Biochemist: The target is bacterial ribosomal-protein-S5p-alanine acetyltransferase: MKLETERMILRPWAETDAADLYEVAKDDRVGPIAGWPPHSCAEESADIIRTVFNLDEVYATELKANGRAVGCIGILIGENSNFDISQREGEIAYWIGVPYQGQGLIPEAVREVMRHAFETLELDALWCGYFENNEQSHRAQAKCGFRHHHTEENKFNQFLNDYRTEHISRITREEWLAQQ

The starting antibody Fv, numbered sequentially along its heavy (HC) and light (LC) chains, is: VH: QVQLQESGPGLVKPSETLSLTCTVSGGSITSYNYFWGWIRQPPGKGLEWIGSIDFKGVAFYNPSLKSRVTISVDTSKNQFSLKMNSMTAADTAVYYCARAYLKFSISLVRLSGGYFQYWGQGTLVTVSS VL: QSALTQPPSVSGAPGQRVAISCTGSSANSGPIYSVHWYQQLPRTAPKLLIYGGSLRPSGVPDRFSGSQSGTSASLVITGLQPEDEADYFCQSSANYIFSLVFGTGTKVTVL

Structure prediction before any mutation:
């Protein structure tokens, strides 16, 4: 399954992407702001591809300009989500490598994934979260029509051994359709 | 409600291969959130993780056992299995199968992972000539 | 496989507080993963007691609590009862998130 935007191809991860993944995920400015530790080696990145990214609706963001996987975006449906949501709902989650941030790539990818989620998958609602102080993600979600729903405070992050506040946003299918 | 049941021989001769199967009932083996693990416990000793596998066949092994262990999954039978080659008396143990909860997000910290909530009752495997 | 180190035994009288430590093998080059705890009564399978460092599954009494800081985790039992006499194991990931490791185990004796 493959989706396409102006500047990106959103496609399933392949094990051959491990080097590209490691190159962006080893940077401690990518994972930790989203709550996960930097990748330690390319073999760890390959194992992440085989497991974490090896489910439906999880895409590598391949940049058309250079043909490289530079980030990740996905729809975590129902029980695959970090949120307590139904099988008719999905969580959009994403990240992108530091050199590619600030160029509108994430909102571009999110809009296409939302279209797919509401039109093809016919989901009832989409959810998205960002940790306190992740203003890039906040702005990306707002640009795509997500509305604040609630805030979860003092959440333990076992991978970085800290506590975080997460702001949770939602958009319903009806709200999305009204904006089209 | 998920139940796991080990099956296989209770006696294995030295140098031969142990083969155990875990049958999962009350739930499906095909969930993305779970790894299916084998853990053993020699009599009077602690727990040793042998390895785990997801339903797509991706397996991870204890480095000290990796050279002689294979874990496999059969989704059509809702089962996963352990083969351990070159058994010795030191491999005499109770062998447990268990389900590990390992929920991942592609970008969020809520990975709750690597803990075994459901265990089989265990099966004693004795290695003797 | 790297071990998580626990004291071999601890003891207490009924009603007392006991604590069990779970310590990583060294100062790791990477972050500390969540520690989980299991109770194993004689001749039974282990039972999950604490997960994610401090969370209790449904049905586990609140006299069991877990905490985690740095390279160390702790299980505390308050109001110790005779049925708490068991082996207790911590478990986490080794230096690699998909490589799991159990602690050396602690026998709790109720005096």
């Amino acid at each position: 399954m493959k989706l396409e935007t102006e500047r990106m191809i959103l496609r399933p991860w392949a094990e051959t992407d491990a080097a590209d993944l490691y190159e962006v995920a080893k940077d401690d400015r990518v994972g930790p702001i989203a709550g996960w530790p930097p990748h330690s080696c390319a073999e760890e990145s390959a194992d992440i591809i085989r497991t974490v990214f090896n489910l439906d609706e999880v895409y590598a963001t391949e940049l058309k300009a250079n043909g490289r996987a530079v980030g990740c975006i996905g729809i975590l449906i129902g029980e695959n989500s970090n949120f307590d949501i139904s099988q008719r709902e999905g969580e959009i989650a994403y990240w992108i490598g530091v050199p590619y941030q600030g160029q509108g790539l994430i909102p571009e990818a999110v809009r296409e994934v939302m279209r797919h989620a509401f039109e093809t998958l016919e989901l009832d609602a989409l959810w998205c979260g960002y940790f306190e102080n992740n203003e890039q993600s906040h702005r990306a979600q707002a640009k795509c029509g997500f509305r604040h729903h609630h805030t979860e405070e003092n959440k333990f992050n076992q991978f970085l051994n800290d506590y975080r506040t997460e702001h949770i946003s939602r958009i319903t299918r009806e709200e999305w359709l009204a904006q089209q | 409600q998920v139940q796991l049941q080990e099956s296989g021989p209770g006696l294995v001769k030295p140098s031969e291969t142990l083969s155990l199967t875990c049958t999962v009932s009350g739930g499906s083996i095909t969930s993305y959130n779970y790894f299916w693990g084998w853990i053993r416990q020699p009599p009077g000793k602690g727990l040793e993780w042998i390895g785990s596998i997801d339903f797509k066949g991706v397996a991870f092994y204890n480095p000290s056992l990796k050279s002689r262990v294979t874990i496999s999954v059969d989704t059509s039978k809702n089962q996963f299995s352990l083969k351990m080659n070159s058994m010795t008396a030191a491999d005499t143990a109770v062998y447990y199968c268990a389900r590990a909860y390992l929920k991942f997000s592609i970008s969020l910290v809520r990975l709750s992972g690597g803990y075994f909530q459901y265990w089989g009752q265990g099966t004693l495997v004795t290695v003797s000539s | 496989q790297s071990a998580l180190t626990q004291p071999p035994s601890v003891s207490g009288a009924p009603g007392q507080r006991v604590a069990i430590s779970c310590t990583g093998s060294s100062a790791n080059s990477g972050p500390i993963y969540s520690v989980h705890w299991y109770q194993q009564l004689p001749r039974t399978a282990p039972k999950l007691l604490i997960y994610g460092g401090s969370l209790r599954p449904s049905g586990v009494p609140d006299r069991f609590s877990g905490s985690q800081s740095g390279t160390s985790a702790s299980l505390v039992i308050t109001g110790l009862q005779p049925e708490d006499e068991a082996d207790y194991f911590c478990q986490s990931s080794a230096n690699y998130i998909f490589s799991l490791v159990f602690g050396t185990g602690t026998k709790v004796t109720v005096l």

Structural biologist: Every structure and effect here comes from computation, not measurement.

Biochemist: The first round is HC p.Ser107Ala + p.Leu108Ser, in CDR-H3. Ser107 hydrogen-bonds to target Trp36 and Tyr94 and lies against Ala93, while Leu108 only grazes the target. Should I expect a boost in binding?

Structural biologist: Yes, a boost is predicted, and this becomes the running best. The pose shifts: the HC Ala107 backbone bonds to target Trp95, HC Ser108 rests on Trp36, and HC Arg110 forms a salt bridge with Glu44. Smaller side chains may seat the loop better, though neither change is isolated.

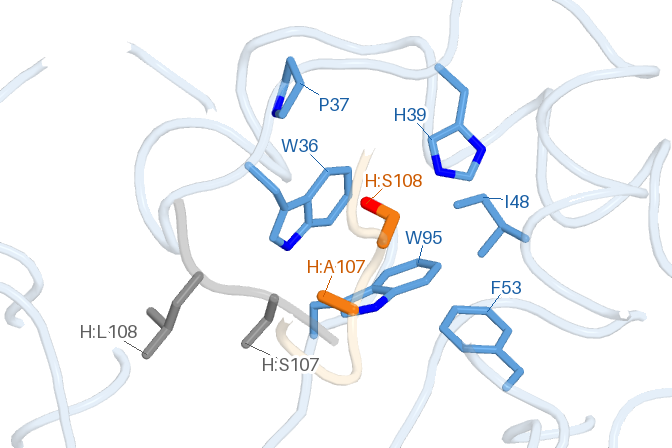
HC p.Ser107Ala + p.Leu108Ser near target Trp36 and Trp95, with old side chains gray, new ones orange and target residues blue. Dashes in these pictures mark polar contacts in a single prediction; some don't hold up in repeat predictions, and the text doesn't count them.

Biochemist: Next is HC p.Lys56Leu + p.Ala107Met with LC p.Tyr96His. Lys56 touches target Asn54, Ala107 bonds to Trp95, and Tyr96 covers Cys41, Glu43 and Glu44. How does binding change?

Structural biologist: It erodes sharply in the prediction, leaving no reliable pose. Methionine may be too long for alanine's place, but any of the changes could be responsible.

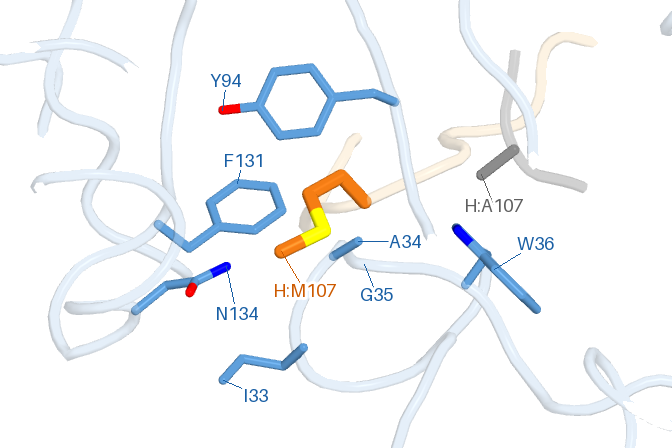
HC p.Ala107Met, laid onto the earlier pose near target Trp36 and Tyr94.

Biochemist: Consider HC p.Tyr32His + p.Lys103Glu + p.Gly113Ala. Tyr32, in CDR-H1, bonds to the target's Val52 backbone and touches Leu55 and Asn80. Lys103 meets Asn82 and Gln158, and Gly113 has no steady partner. Tighter, looser or the same?

Structural biologist: About the same, as modelled, so the running best stands. HC His32 keeps target Val52 and Leu55, HC Glu103 engages Gln158 and Phe159, and HC Ala113 stays free. Gains and losses may cancel.

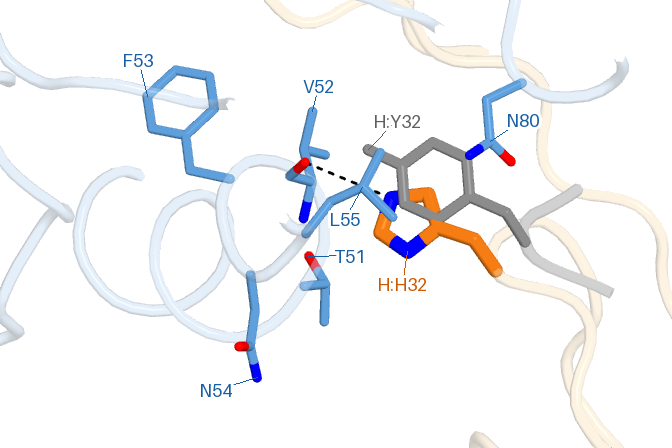
HC p.Tyr32His beside target Val52, Leu55 and Asn80.

Biochemist: In HC p.Phe60Glu with LC p.Ser34Pro, the CDR-H2 phenylalanine lies on target Asp47 and Thr51, and the CDR-L1 serine bonds to the Gln158 backbone. Does this weaken the interaction?

Structural biologist: Yes, it is predicted to weaken greatly, with no dependable pose. Glutamate would bring negative charge beside target Asp47, and proline cannot donate a hydrogen bond. Either could explain it.

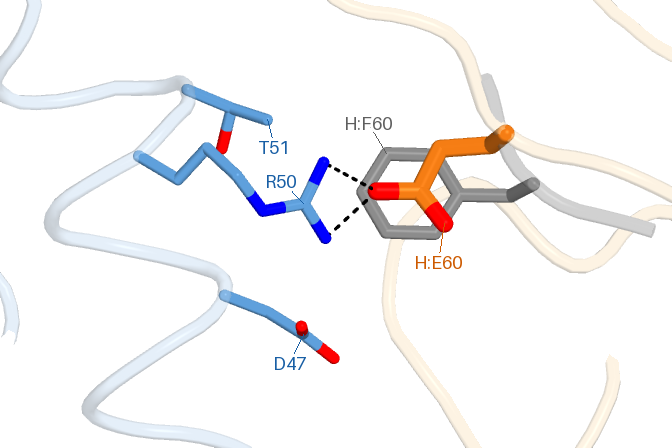
HC p.Phe60Glu near target Asp47, Arg50 and Thr51.

Biochemist: Take HC p.Ser108Leu + p.Gly113Ala with LC p.Tyr96Ser. Ser108 rests on target Trp36, Gly113 is free, and Tyr96, in CDR-L3, covers the Glu44 patch. Is this an improvement?

Structural biologist: No, computed binding is neither better nor worse. HC Leu108 finds target Ala34 and Phe131, while HC Ala113 merely brushes Phe159 and LC Ser96 skims Asp47. Since leucine can return here, the first round's gain may owe more to HC Ala107.

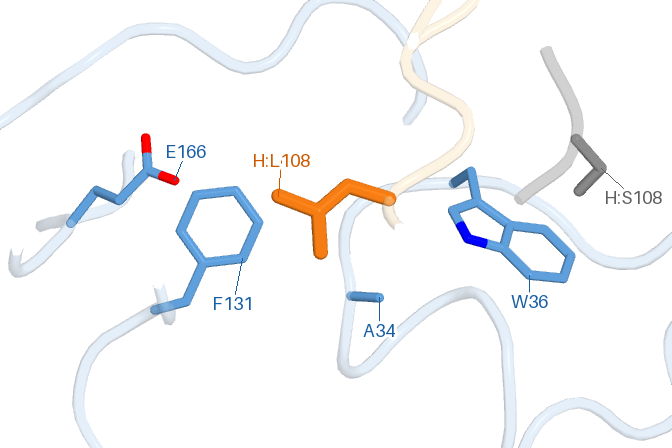
HC p.Ser108Leu near target Ala34, Trp36 and Phe131.

Biochemist: Now HC p.Val109Phe + p.Arg110Thr with LC p.Phe98His. Val109 grazes target Ile48 and Val52, Arg110 engages Pro37, Pro38 and Glu44, and Phe98 leans on Asp47. Is the binder stickier?

Structural biologist: No, it is predicted to be far less sticky, and no convincing pose emerges. Added bulk in CDR-H3 or a more polar ring against the target helix might be the cause.

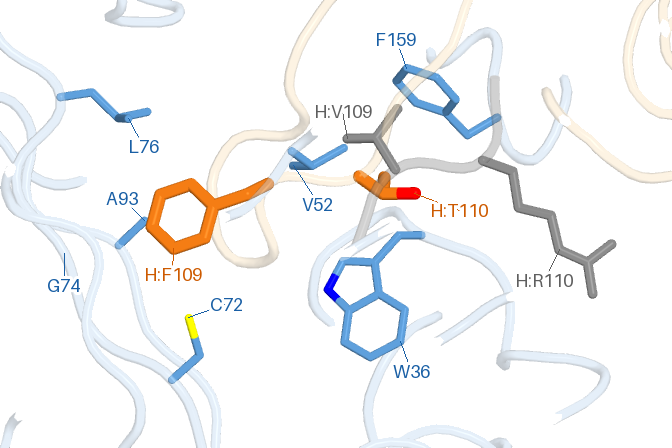
HC p.Val109Phe + p.Arg110Thr, laid onto the earlier pose near target Trp36, Val52 and Phe159.

Biochemist: What about HC p.Tyr32Asn + p.Arg110Tyr with LC p.Tyr96His? Tyr32 holds target Val52, Leu55 and Asn80, and both Arg110 and Tyr96 reach Glu44. Should I expect a boost?

Structural biologist: No, expect essentially no change. In a shifted pose, HC Asn32 makes only glancing contact, but HC Tyr110 bonds to target Glu166 and LC His96 to Asp47. The arginine's salt bridge seems replaceable, and LC His96 alone probably doesn't explain the second round.

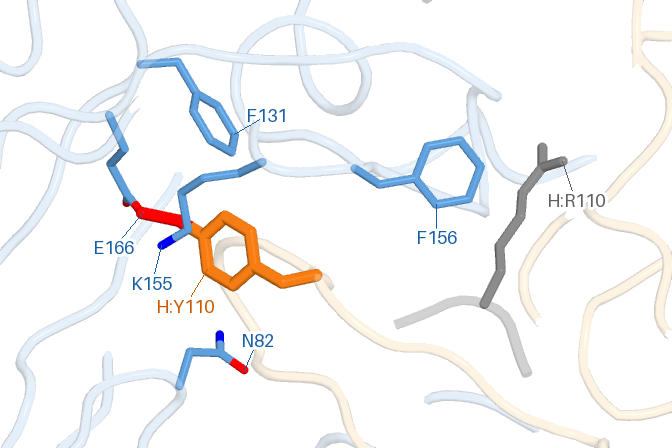
HC p.Arg110Tyr near target Asn82, Lys155 and Glu166.

Biochemist: LC p.Ile32Arg replaces a CDR-L1 residue with no steady target contact. What does it do to binding?

Structural biologist: It leaves predicted binding as is. LC Arg32 pairs with target Glu44, but the pose moves and HC Ser108 and Arg110 lose Trp36 and Pro37, respectively. Those losses may offset the new salt bridge.

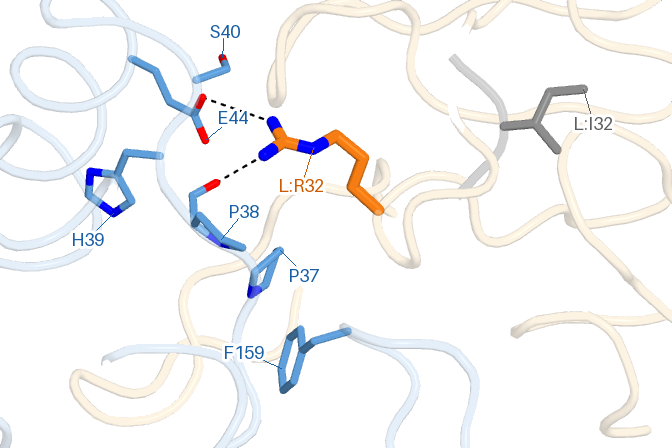
LC p.Ile32Arg near target Pro37 and Glu44.

Biochemist: In LC p.Leu55Phe + p.Phe98Leu, the CDR-L2 leucine touches target Phe156 and the CDR-L3 phenylalanine touches Asp47. Your verdict?

Structural biologist: Looser, by prediction. LC Phe55 finds no steady partner, LC Leu98 moves to target Thr51, and LC Ser34 loses its bond to Gln158. Both changes keep hydrophobic character, so shape probably matters at one site or both.

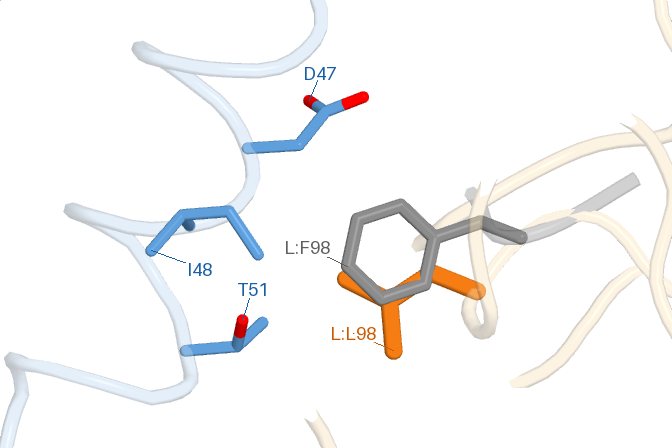
LC p.Phe98Leu beside target Asp47, Ile48 and Thr51.

Biochemist: HC p.Gly113Leu adds a side chain where CDR-H3 has no lasting contact. Does it weaken the interaction?

Structural biologist: No, the modelled interaction is essentially unaffected. HC Leu113 also stays clear of the target, which may explain the tolerance. The pose shifts, with HC Leu111 gaining target Phe159 and HC Arg110 losing Glu44.

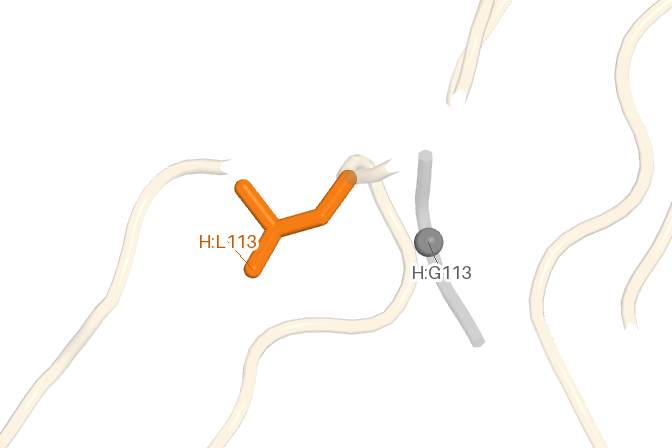
HC p.Gly113Leu, with no target residue close enough to draw.

Biochemist: Then HC p.Tyr32His + p.Lys103Glu, without the glycine change. Tyr32 again holds target Val52, Leu55 and Asn80, and Lys103 meets Asn82 and Gln158. An improvement?

Structural biologist: No, predicted binding is about level, so the first round's design remains the running best. HC His32 keeps target Leu55 and HC Glu103 bonds to Gln158. HC Ala113 apparently made little difference earlier.

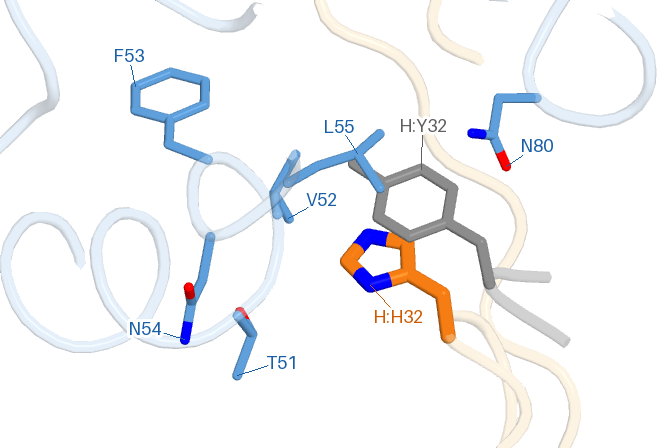
HC p.Tyr32His near target Val52 and Leu55.

Biochemist: Now HC p.Tyr32His comes with LC p.Ile32Arg + p.Ser34Phe. Tyr32 has those same partners, Ile32 has none, and Ser34 bonds to the target's Gln158 backbone. Stickier?

Structural biologist: Yes, stickier in the prediction, and all these changes enter the running best. HC His32 touches target Val52 and Leu55, LC Arg32 lies on Pro37, and LC Phe34 spreads over Phe156, Gln158 and Asn161. HC Arg110 loses its salt bridge. The phenylalanine's broad packing is a plausible cause, since the other changes appeared in neutral rounds, but it is never tried alone.

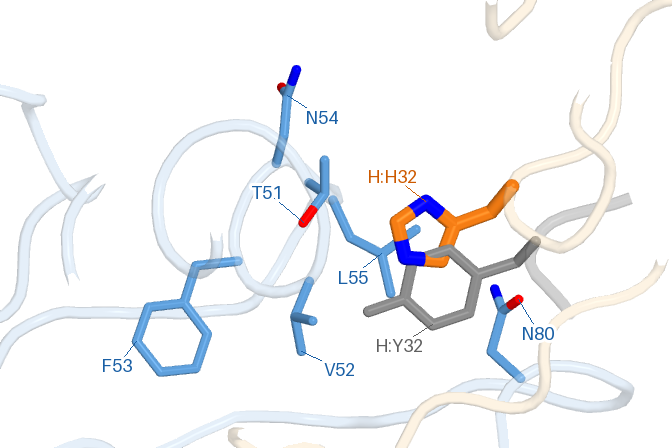
HC p.Tyr32His near target Val52, Leu55 and Asn80.

Biochemist: Next is HC p.Phe35Ser + p.Ser108Phe + p.Arg110Lys. All make only light contact now: Phe35 with target Thr51, Ser108 around Trp36 and Val52, and Arg110 with Phe159. Should I expect a boost?

Structural biologist: No, expect a steep decline, so the running best stays. HC Phe108 reaches target Phe53, HC Lys110 still skims Phe159, and HC Ser35 touches nothing steadily. These contacts hardly explain the drop, though the new ring might crowd the loop, or the lost one might have supported it.

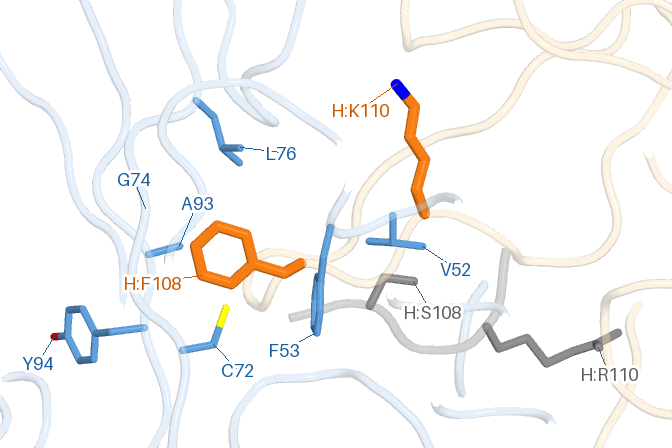
HC p.Ser108Phe + p.Arg110Lys near target Val52, Phe53 and Tyr94.

Biochemist: With HC p.Ser105Pro + p.Ala107Leu + p.Val109Tyr, Ser105 starts on target Phe159, Ala107 on Trp36 and Trp95, and Val109 is unengaged. How does binding respond?

Structural biologist: Predicted binding erodes severely. The pose shifts, putting HC Pro105 on target Asn82, HC Leu107 on Ala93 and Tyr94, HC Tyr109 just within reach of Gly35, and HC Arg110 near the like-charged Lys155. As in the second and sixth rounds, bulk at HC 107 or 109 is suspect, although proline could also distort the loop.

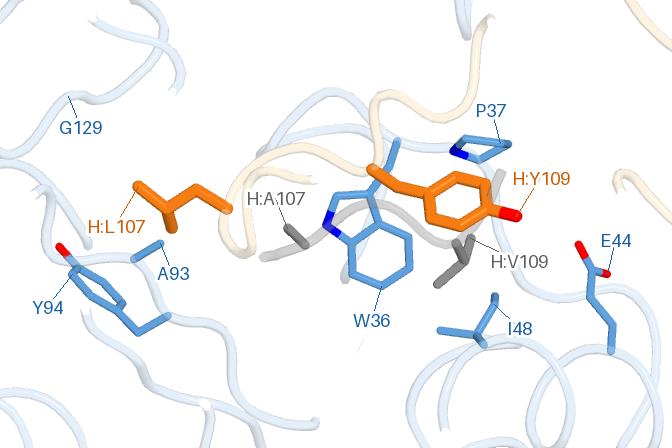
HC p.Ala107Leu + p.Val109Tyr near target Trp36, Ala93 and Tyr94.

Biochemist: HC p.Arg110Gln alters a residue that only brushes target Phe159. Tighter, looser or the same?

Structural biologist: Tighter, as computed, making a new running best. HC Gln110 settles against target Gln158 and Phe159, HC His32 bonds to the Val52 backbone, and HC Phe104 gains Thr51. With the salt bridge already gone, a shorter, neutral side chain probably suits this loop better.

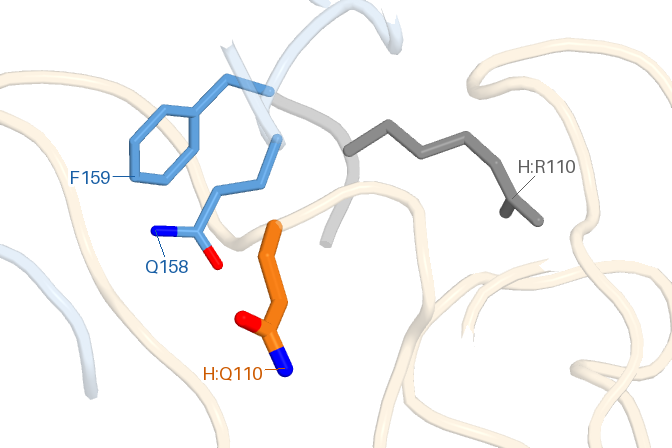
HC p.Arg110Gln beside target Gln158 and Phe159.

Biochemist: And HC p.Lys103Glu alone? Lys103 now bonds to the backbone of target Glu79 and Ser81 and touches Asn82 and Gln158. Does this weaken the interaction?

Structural biologist: Yes, a large weakening is predicted, so lysine stays. HC Glu103 bonds only to target Gln158, and the recent gains at HC His32 and Phe104 vanish. Glutamate cannot replace lysine as a donor to backbone carbonyls. It may have been tolerated earlier because lysine lacked those bonds in that running best.

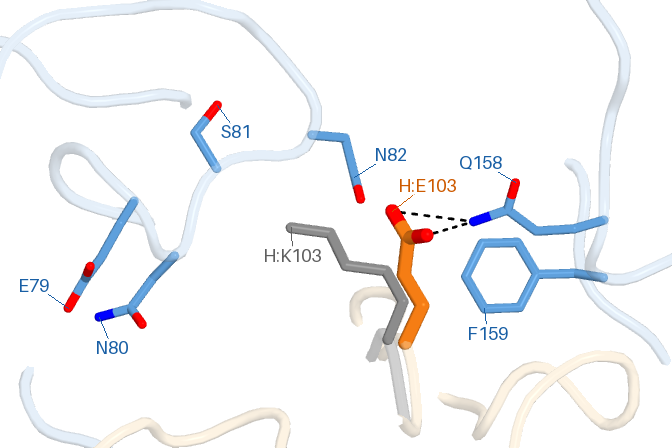
HC p.Lys103Glu near target Glu79, Ser81 and Gln158.

Biochemist: Which design is best overall?

Structural biologist: The one carrying HC p.Tyr32His + p.Ser107Ala + p.Leu108Ser + p.Arg110Gln and LC p.Ile32Arg + p.Ser34Phe. Its interface is confidently modelled, and its predicted binding far exceeds the starting design's: VH: QVQLQESGPGLVKPSETLSLTCTVSGGSITSHNYFWGWIRQPPGKGLEWIGSIDFKGVAFYNPSLKSRVTISVDTSKNQFSLKMNSMTAADTAVYYCARAYLKFSIASVQLSGGYFQYWGQGTLVTVSS VL: QSALTQPPSVSGAPGQRVAISCTGSSANSGPRYFVHWYQQLPRTAPKLLIYGGSLRPSGVPDRFSGSQSGTSASLVITGLQPEDEADYFCQSSANYIFSLVFGTGTKVTVL

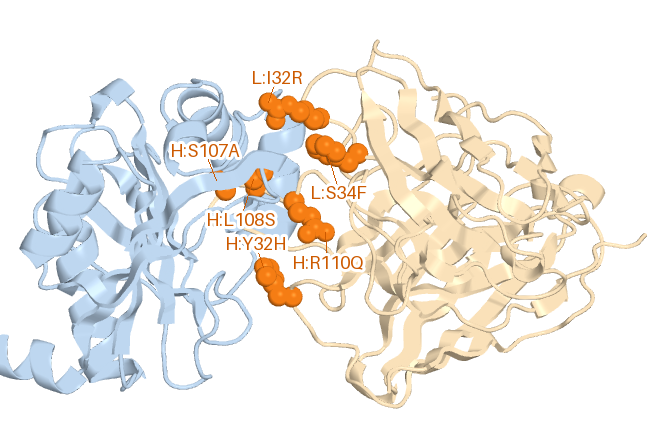
The whole final complex, with the target pale blue, the binder pale orange and changed side chains as orange spheres.

Biochemist: So what does this target want from a binder?

Structural biologist: The predictions favor a CDR-H3 with hydrophobic HC Ile106 against target Cys72, Ala93 and Trp95, followed by small Ala107 beside Trp36. They favor lysine at HC 103 for the Glu79 and Ser81 backbone, and neutral glutamine at HC 110 for Gln158 and Phe159. Aromatic HC Phe60, HC Phe104 and LC Phe98 cover the target helix around Asp47 to Val52, while LC Phe34 and Leu55 meet Asn161 and Phe156.

They disfavor glutamate at HC 103 once lysine makes those backbone bonds. On weaker evidence from combined changes, they also disfavor bulk at HC 107 and 109, an aromatic at HC 108, and removing the rings at HC 60 or LC 98. HC 113 and LC 96 look permissive, and an added salt bridge alone brings no predicted gain.